# An antibody Fv against RusA

The target was the crossover junction endodeoxyribonuclease RusA from Pseudomonas sp. RIT 411.

Target sequence: MTEILLPWPPSNNTYYRRVGAKTLISEKGRQYTRVVTQLCVVAKLARRDGRLQVVITACPPDRRQRDLDNMLKGLLDALTHGGAWIDDSQIDDLRIVRGPVTAGGTVSIQIEEISA

Starting Fv, numbered sequentially along each chain: VH: EVQLQQSGPELVQPGASVKISCKTSGYTFSFAVMHWVKQSHGKSLEWIGGIIYENGQTSYKQSFKDKATLTVDKSSSTAYMELNSLTSEDSAVYYCATLGFAYWGQGTLVTVSA VL: DILLTQSPAILSVSPGERVSFSCRASQSVRNYLHWFQQRINGSPRLLIEYATESGSGIPSRFSGSGSGTDFTLTINSVESEDIADYYCQQSYSGSLTFGSGTKLEIK

All structures and outcomes described here came from model predictions, and none was measured in an experiment.

## The VL loops and the flanks of the site

Round 1 combined VL S54E and VL Y92Q, and predicted binding was essentially unaffected. The backbone of VL Ser54 had hydrogen-bonded to target Arg30, whereas Glu54 only grazed it, and VL Glu53 lost its salt bridge to that arginine. VL Gln92 still packed against target Arg47 but lacked the backbone hydrogen bond of Tyr92. These polar contacts seemed dispensable, and the starting design remained the parent sequence, the best so far on which each round was built.

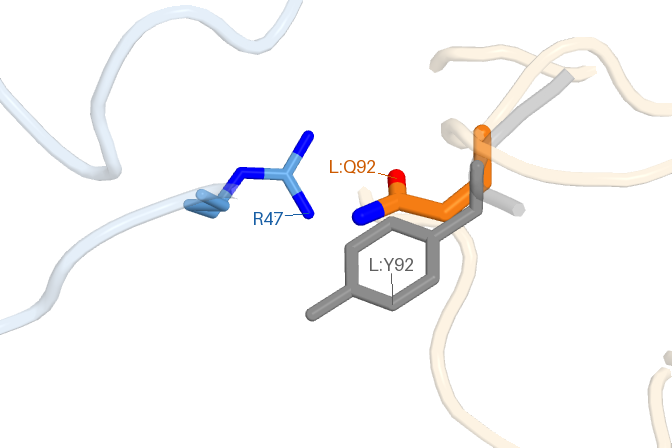
VL Y92Q beside target Arg47, with the old side chain in gray, the new one in orange and the target in blue. The close-ups each come from a single predicted structure, whose polar contacts are dashed; the discussion ignores those that don't recur across predictions.

In round 2, given VH S59E and VL E49Q, predicted binding dropped sharply. VH Ser59 had packed against target Val42 and Lys44, while the framework residue VL Glu49 had formed salt bridges with target Arg30 and Arg34. The variant could not be placed on the target with confidence, so its contacts were unknown. Removing an acid from between arginines and putting one beside a valine were both plausible costs. Neither swap was kept.

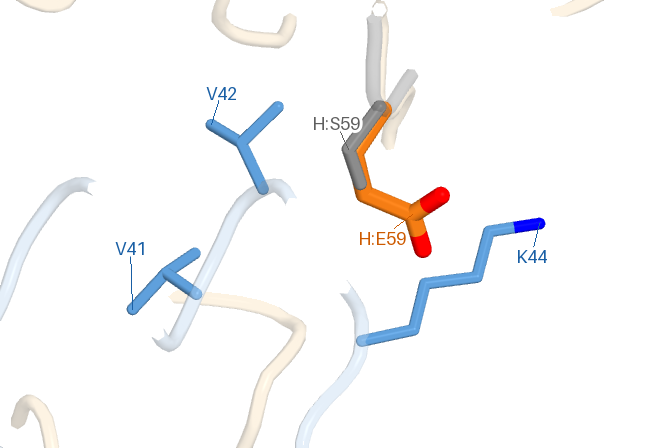
VH S59E with target Val41, Val42 and Lys44.

Round 3 tried VL S54A, which had no real effect on modelled binding. Ala54 made the same backbone hydrogen bond to target Arg30 as serine had. A main-chain bond needs no hydroxyl, which probably explained the tolerance. The parent sequence stayed as it was.

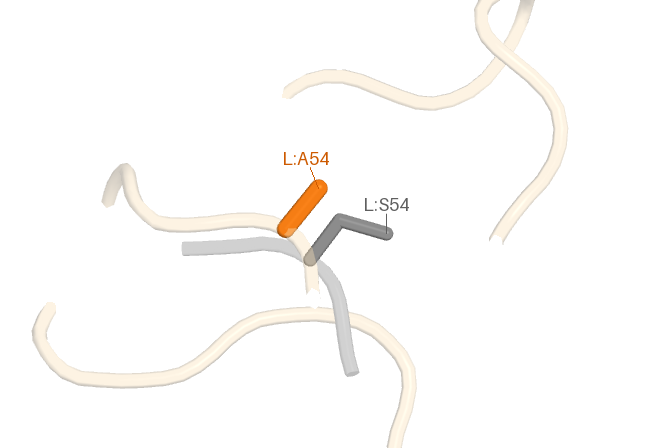
VL S54A, with no target residue near enough to be drawn.

Taken on its own, VL E49P in round 4 appeared to disfavor predicted binding. Proline made no stable contact, so the salt bridges from this position to target Arg30 and Arg34 vanished, and VH Ala102 also left Arg34. New packing of VH Trp47 on target Val41 and a hydrogen bond from VL Tyr32 to the target His81 backbone evidently did not compensate. The lost charge pairing was a likely cause, although proline could also have strained the backbone. Glu49 was retained.

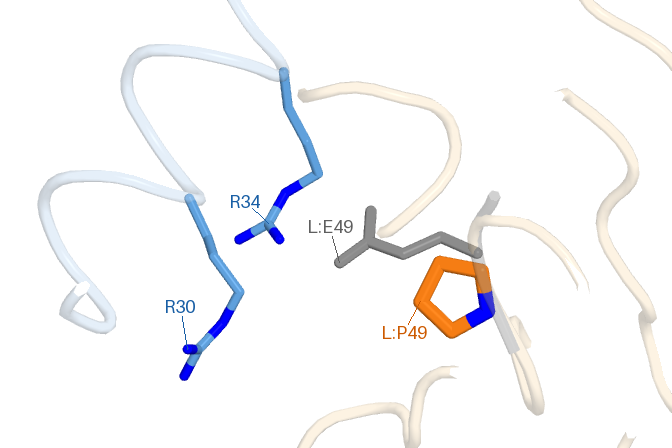
VL E49P with target Arg30 and Arg34.

The VL Y50F variant of round 5 was predicted to bind about as tightly as the parent sequence. VL Tyr50 had hydrogen-bonded to target Thr37 and packed against His81, whereas phenylalanine rested on target Thr33. The hydroxyl thus seemed to add little while an aromatic ring remained. The swap was not adopted.

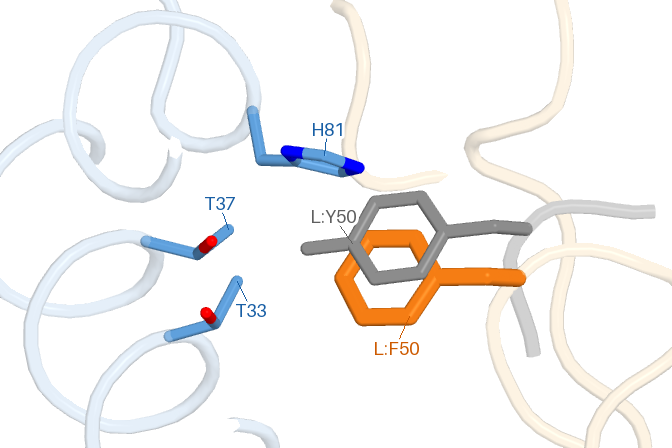
VL Y50F with target Thr33, Thr37 and His81.

## CDR-L3 and the target's central helix

With VL S93D in round 6, predicted binding improved. VL Ser93 had only brushed target Arg47, and aspartate had no consistent contact, so no direct interaction explained the gain.

Elsewhere, the backbones of VH Leu99 and Gly100 formed hydrogen bonds to target Gln38, and VH Trp47 packed on target Val41. VH His35 let go of Gln38, and VL Tyr32 lost its bond to the target Thr80 backbone. The Fv may have settled differently on the helix, or an acid may have suited the basic surroundings. S93D entered the parent sequence.

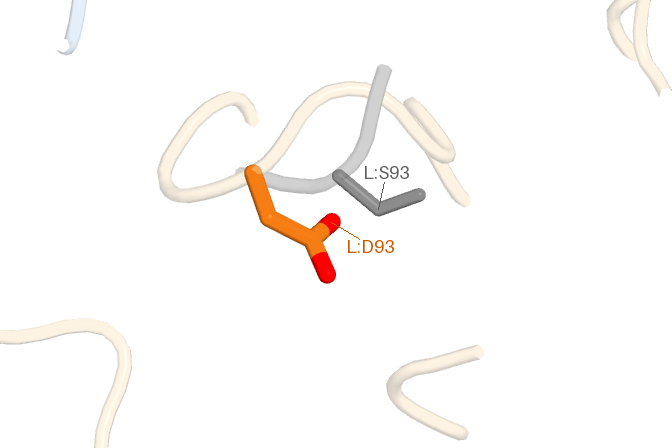
VL S93D, with no target residue within drawing range.

Given VL G94Y in round 7, computed binding fell. Glycine had scarcely reached target Val41, while tyrosine packed on target Lys44 and Leu45 and hydrogen-bonded to the Lys44 backbone. However, VH Trp47, Gln57 and Ser59 lost their packing on target Val41, Val42 and Lys44, respectively. VL Arg30 also came close to the like charge of target Arg47. The bulky ring seemed to win its own contacts by displacing its neighbors, and Gly94 stayed.

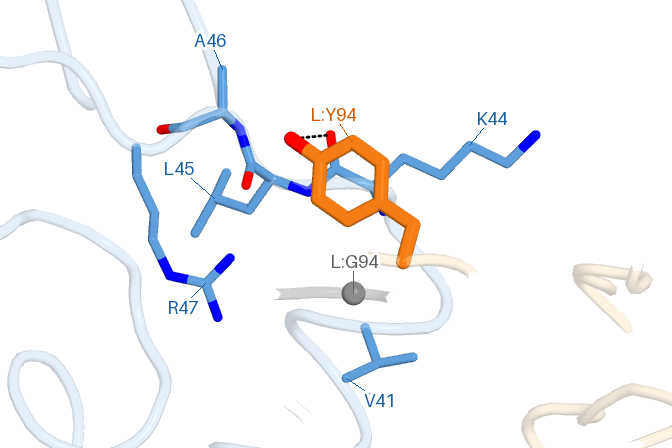
VL G94Y with target Val41, Lys44, Leu45, Ala46 and Arg47.

## CDR-H1, CDR-H3 and the neighboring VL surface

Round 8 paired VH F31H with VH T98L, an unfavorable combination for predicted binding. VH Phe31 had covered target Leu5, Leu6, Pro7 and Thr106, a largely nonpolar patch on the strands. The smaller, more polar histidine reached only Pro7 and Leu39. VH position 98 skimmed target Gln38 with either side chain. Reduced hydrophobic packing was the more visible explanation, but the swaps were not tested separately, and both were discarded.

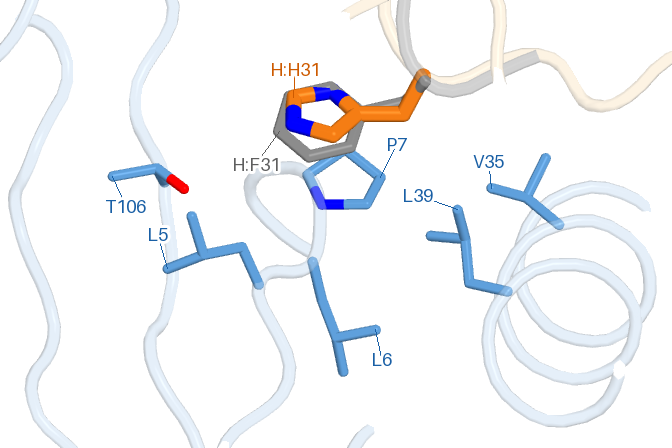
VH F31H with target Leu5, Leu6, Pro7, Val35, Leu39 and Thr106.

By itself, VH G100S in round 9 appeared to favor binding in the model. Serine preserved the backbone hydrogen bond that glycine had made to target Gln38. It also packed against target Arg34 and hydrogen-bonded to that residue's backbone. A small polar side chain apparently fitted against the helix without disturbing existing contacts. G100S joined S93D in the parent sequence.

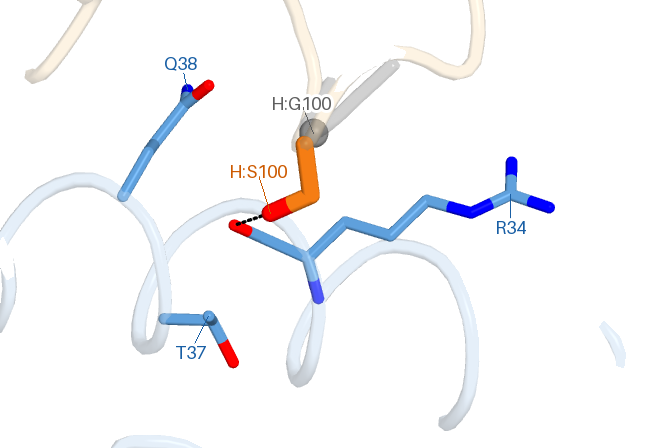
VH G100S with target Arg34, Thr37 and Gln38.

In round 10, the VL Y50M variant was expected to bind less tightly than the parent sequence. Methionine packed on target His81 just as tyrosine did, and VH Thr98 even gained a hydrogen bond to target Gln38, so the contacts did not account for the decline. Since phenylalanine had been tolerated earlier, a flat, rigid ring may have filled this space better than a flexible chain. Tyr50 was kept.

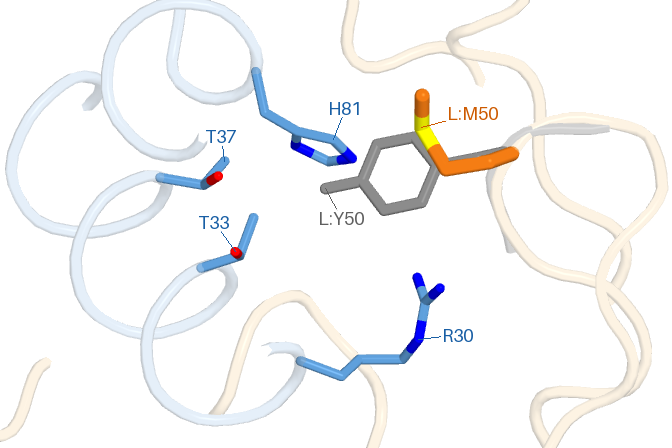
VL Y50M with target Arg30, Thr33, Thr37 and His81.

Round 11 introduced VH F31E with the reversion VH S100G, and predicted binding suffered. Glutamate held only target Pro7, giving up the packing of Phe31 on Leu5, Leu6, Leu39 and Thr106. Glycine kept its backbone bond to target Gln38 but surrendered the contacts with Arg34. A charge was probably a poor match for the leucines, though undoing round 9 could have explained the decline alone. The parent sequence was unchanged.

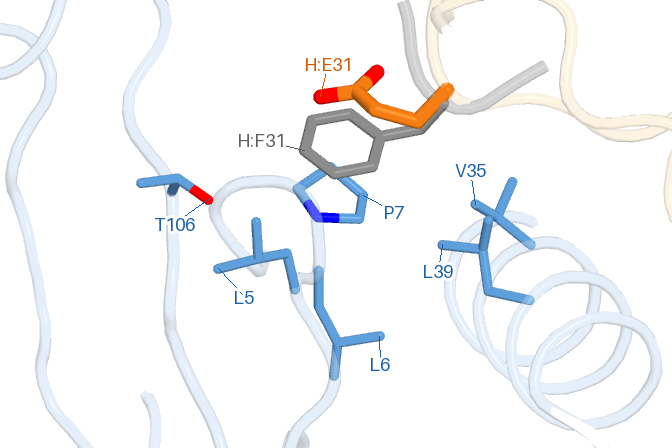
VH F31E with target Leu5, Leu6, Pro7, Val35, Leu39 and Thr106.

## CDR-H2, CDR-L1 and both ends of the helix

Given VH A32P and VH S59N in round 12, predicted binding rose. VH Asn59 kept serine's packing on target Val42 and Lys44 and added a hydrogen bond to the Val41 backbone. Carbonyls near the end of a helix often have room for such a donor.

Neither alanine nor proline at VH position 32 touched the target steadily, but nearby VH Phe29 and Ser30 gained packing on target Gln31 and Pro7, respectively. Proline may have shaped CDR-H1 helpfully. The credit could not be divided, and both swaps passed into the parent sequence.

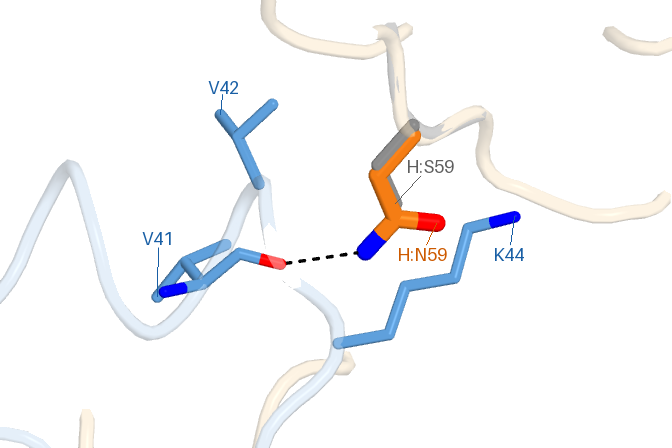
VH S59N with target Val41, Val42 and Lys44.

VH N59Q with VL E49M, in round 13, was strongly unfavorable for modelled binding. The longer Gln59 still packed on target Val42 and Lys44 but missed the Val41 backbone. Met49 lay against target Arg34 with no charge to form a salt bridge. VH Tyr27, Ser30 and Trp47 also lost their contacts with target Gln38, Pro7 and Val41, respectively. Packing seemed a poor substitute for the lost polar bonds, although each swap's share was unknown. Both were dropped.

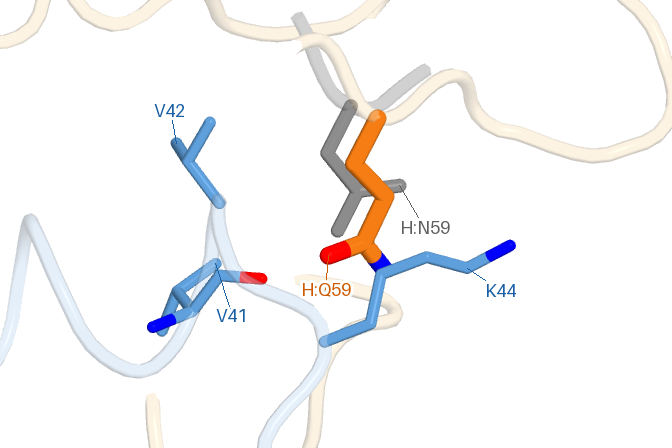
VH N59Q with target Val41, Val42 and Lys44.

Tested alone in round 14, VL Y32M appeared neutral for predicted binding. Methionine packed against target Arg47 and His81, as tyrosine had. This position therefore seemed to need reach more than an aromatic ring. The parent sequence kept Tyr32.

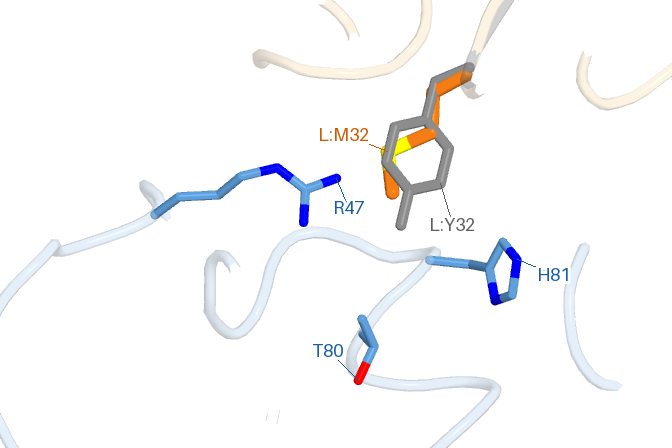
VL Y32M with target Arg47, Thr80 and His81.

The round 15 variant, carrying VL Y32I and VL E49F, was predicted to bind far less tightly than the parent sequence. The shorter, branched Ile32 made only glancing contact with target Arg47 and His81. Phe49 packed on target Arg34 in place of the salt bridge. In CDR-H1, VH Tyr27, Phe29 and Ser30 came away from target Gln38, Val35 and Pro7, respectively. The result fitted the earlier losses on replacing Glu49, though isoleucine may have contributed. Neither swap went forward.

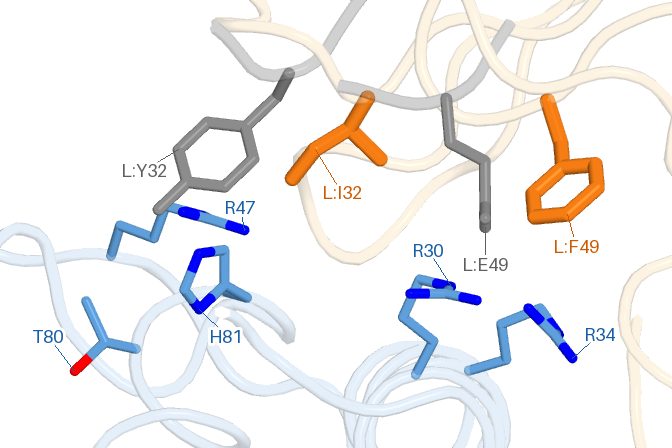
VL Y32I and VL E49F with target Arg30, Arg34, Arg47, Thr80 and His81.

With VH Q57I in round 16, computed binding was practically unchanged. Glutamine had only skirted target Val42 and Ala43, and isoleucine merely grazed Val42. The position was probably too peripheral for added hydrophobicity to help, and Gln57 remained.

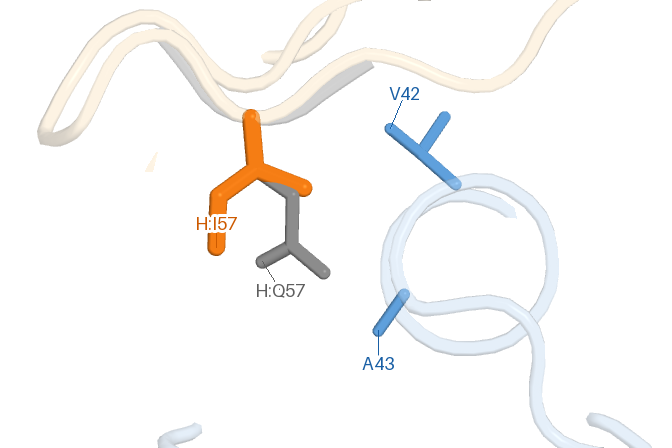
VH Q57I with target Val42 and Ala43.

In round 17, given VH V33P and VL Y32L, predicted binding fell steeply. VH Pro33 kept valine's packing on target Gln38 and Leu39 and added Val42, yet VH Tyr27, Phe29 and Ser30 lost the same contacts as in round 15. VL Leu32 only brushed target Thr37, Arg47 and His81. A second consecutive proline may have distorted CDR-H1, or leucine may have been too short to brace the VL side. The two explanations could not be separated, and neither swap was kept.

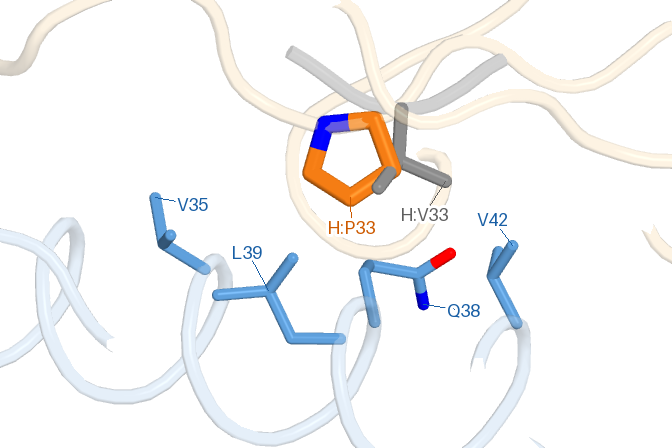
VH V33P with target Val35, Gln38, Leu39 and Val42.

## The interface as a whole

The best design came from round 12 and carried VL S93D with VH A32P, S59N and G100S. It was predicted to bind far better than the starting Fv, and its interface was modelled with confidence.

Final sequence: VH: EVQLQQSGPELVQPGASVKISCKTSGYTFSFPVMHWVKQSHGKSLEWIGGIIYENGQTNYKQSFKDKATLTVDKSSSTAYMELNSLTSEDSAVYYCATLSFAYWGQGTLVTVSA VL: DILLTQSPAILSVSPGERVSFSCRASQSVRNYLHWFQQRINGSPRLLIEYATESGSGIPSRFSGSGSGTDFTLTINSVESEDIADYYCQQSYDGSLTFGSGTKLEIK

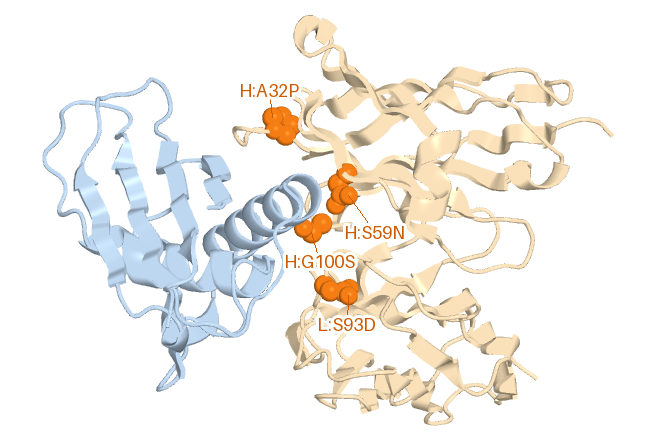
The final complex, with the target in pale blue, the binder in pale orange and the side chains that differ from the start as orange spheres.

The predictions favored a binder lying along the target helix from Arg30 to Ala43, supported on both flanks. Target Arg34 called for an acid at VL position 49: every variant lacking Glu49 fared worse, though only proline was tested alone. Small polar side chains suited the helix backbone, with VH Ser100 at target Arg34 and, on evidence from paired swaps, VH Asn59 at target Val41. CDR-H3 backbone bonds held target Gln38, while VH Val33, Trp47 and Ile52 and VL Leu96 supplied nonpolar packing around target Leu39, Val41 and Val42.

On one flank, the patch of target Leu5, Leu6 and Pro7 appeared to prefer a large hydrophobic ring such as VH Phe31. On the other, the models favored an aromatic at VL position 50 and a long side chain, tyrosine or methionine, at VL position 32 against target Arg47 and His81. VL Asp93 helped without steady contact, and VH Pro32 may have done so too. VL position 54 and VH position 57 were tolerant.

The predictions argued against removing the charge at VL position 49, adding bulk at VL position 94 or placing methionine at VL position 50. Less certainly, because they came in pairs, they disfavored polar residues at VH position 31, longer side chains at VH position 59, proline at VH position 33 and branched aliphatic residues at VL position 32.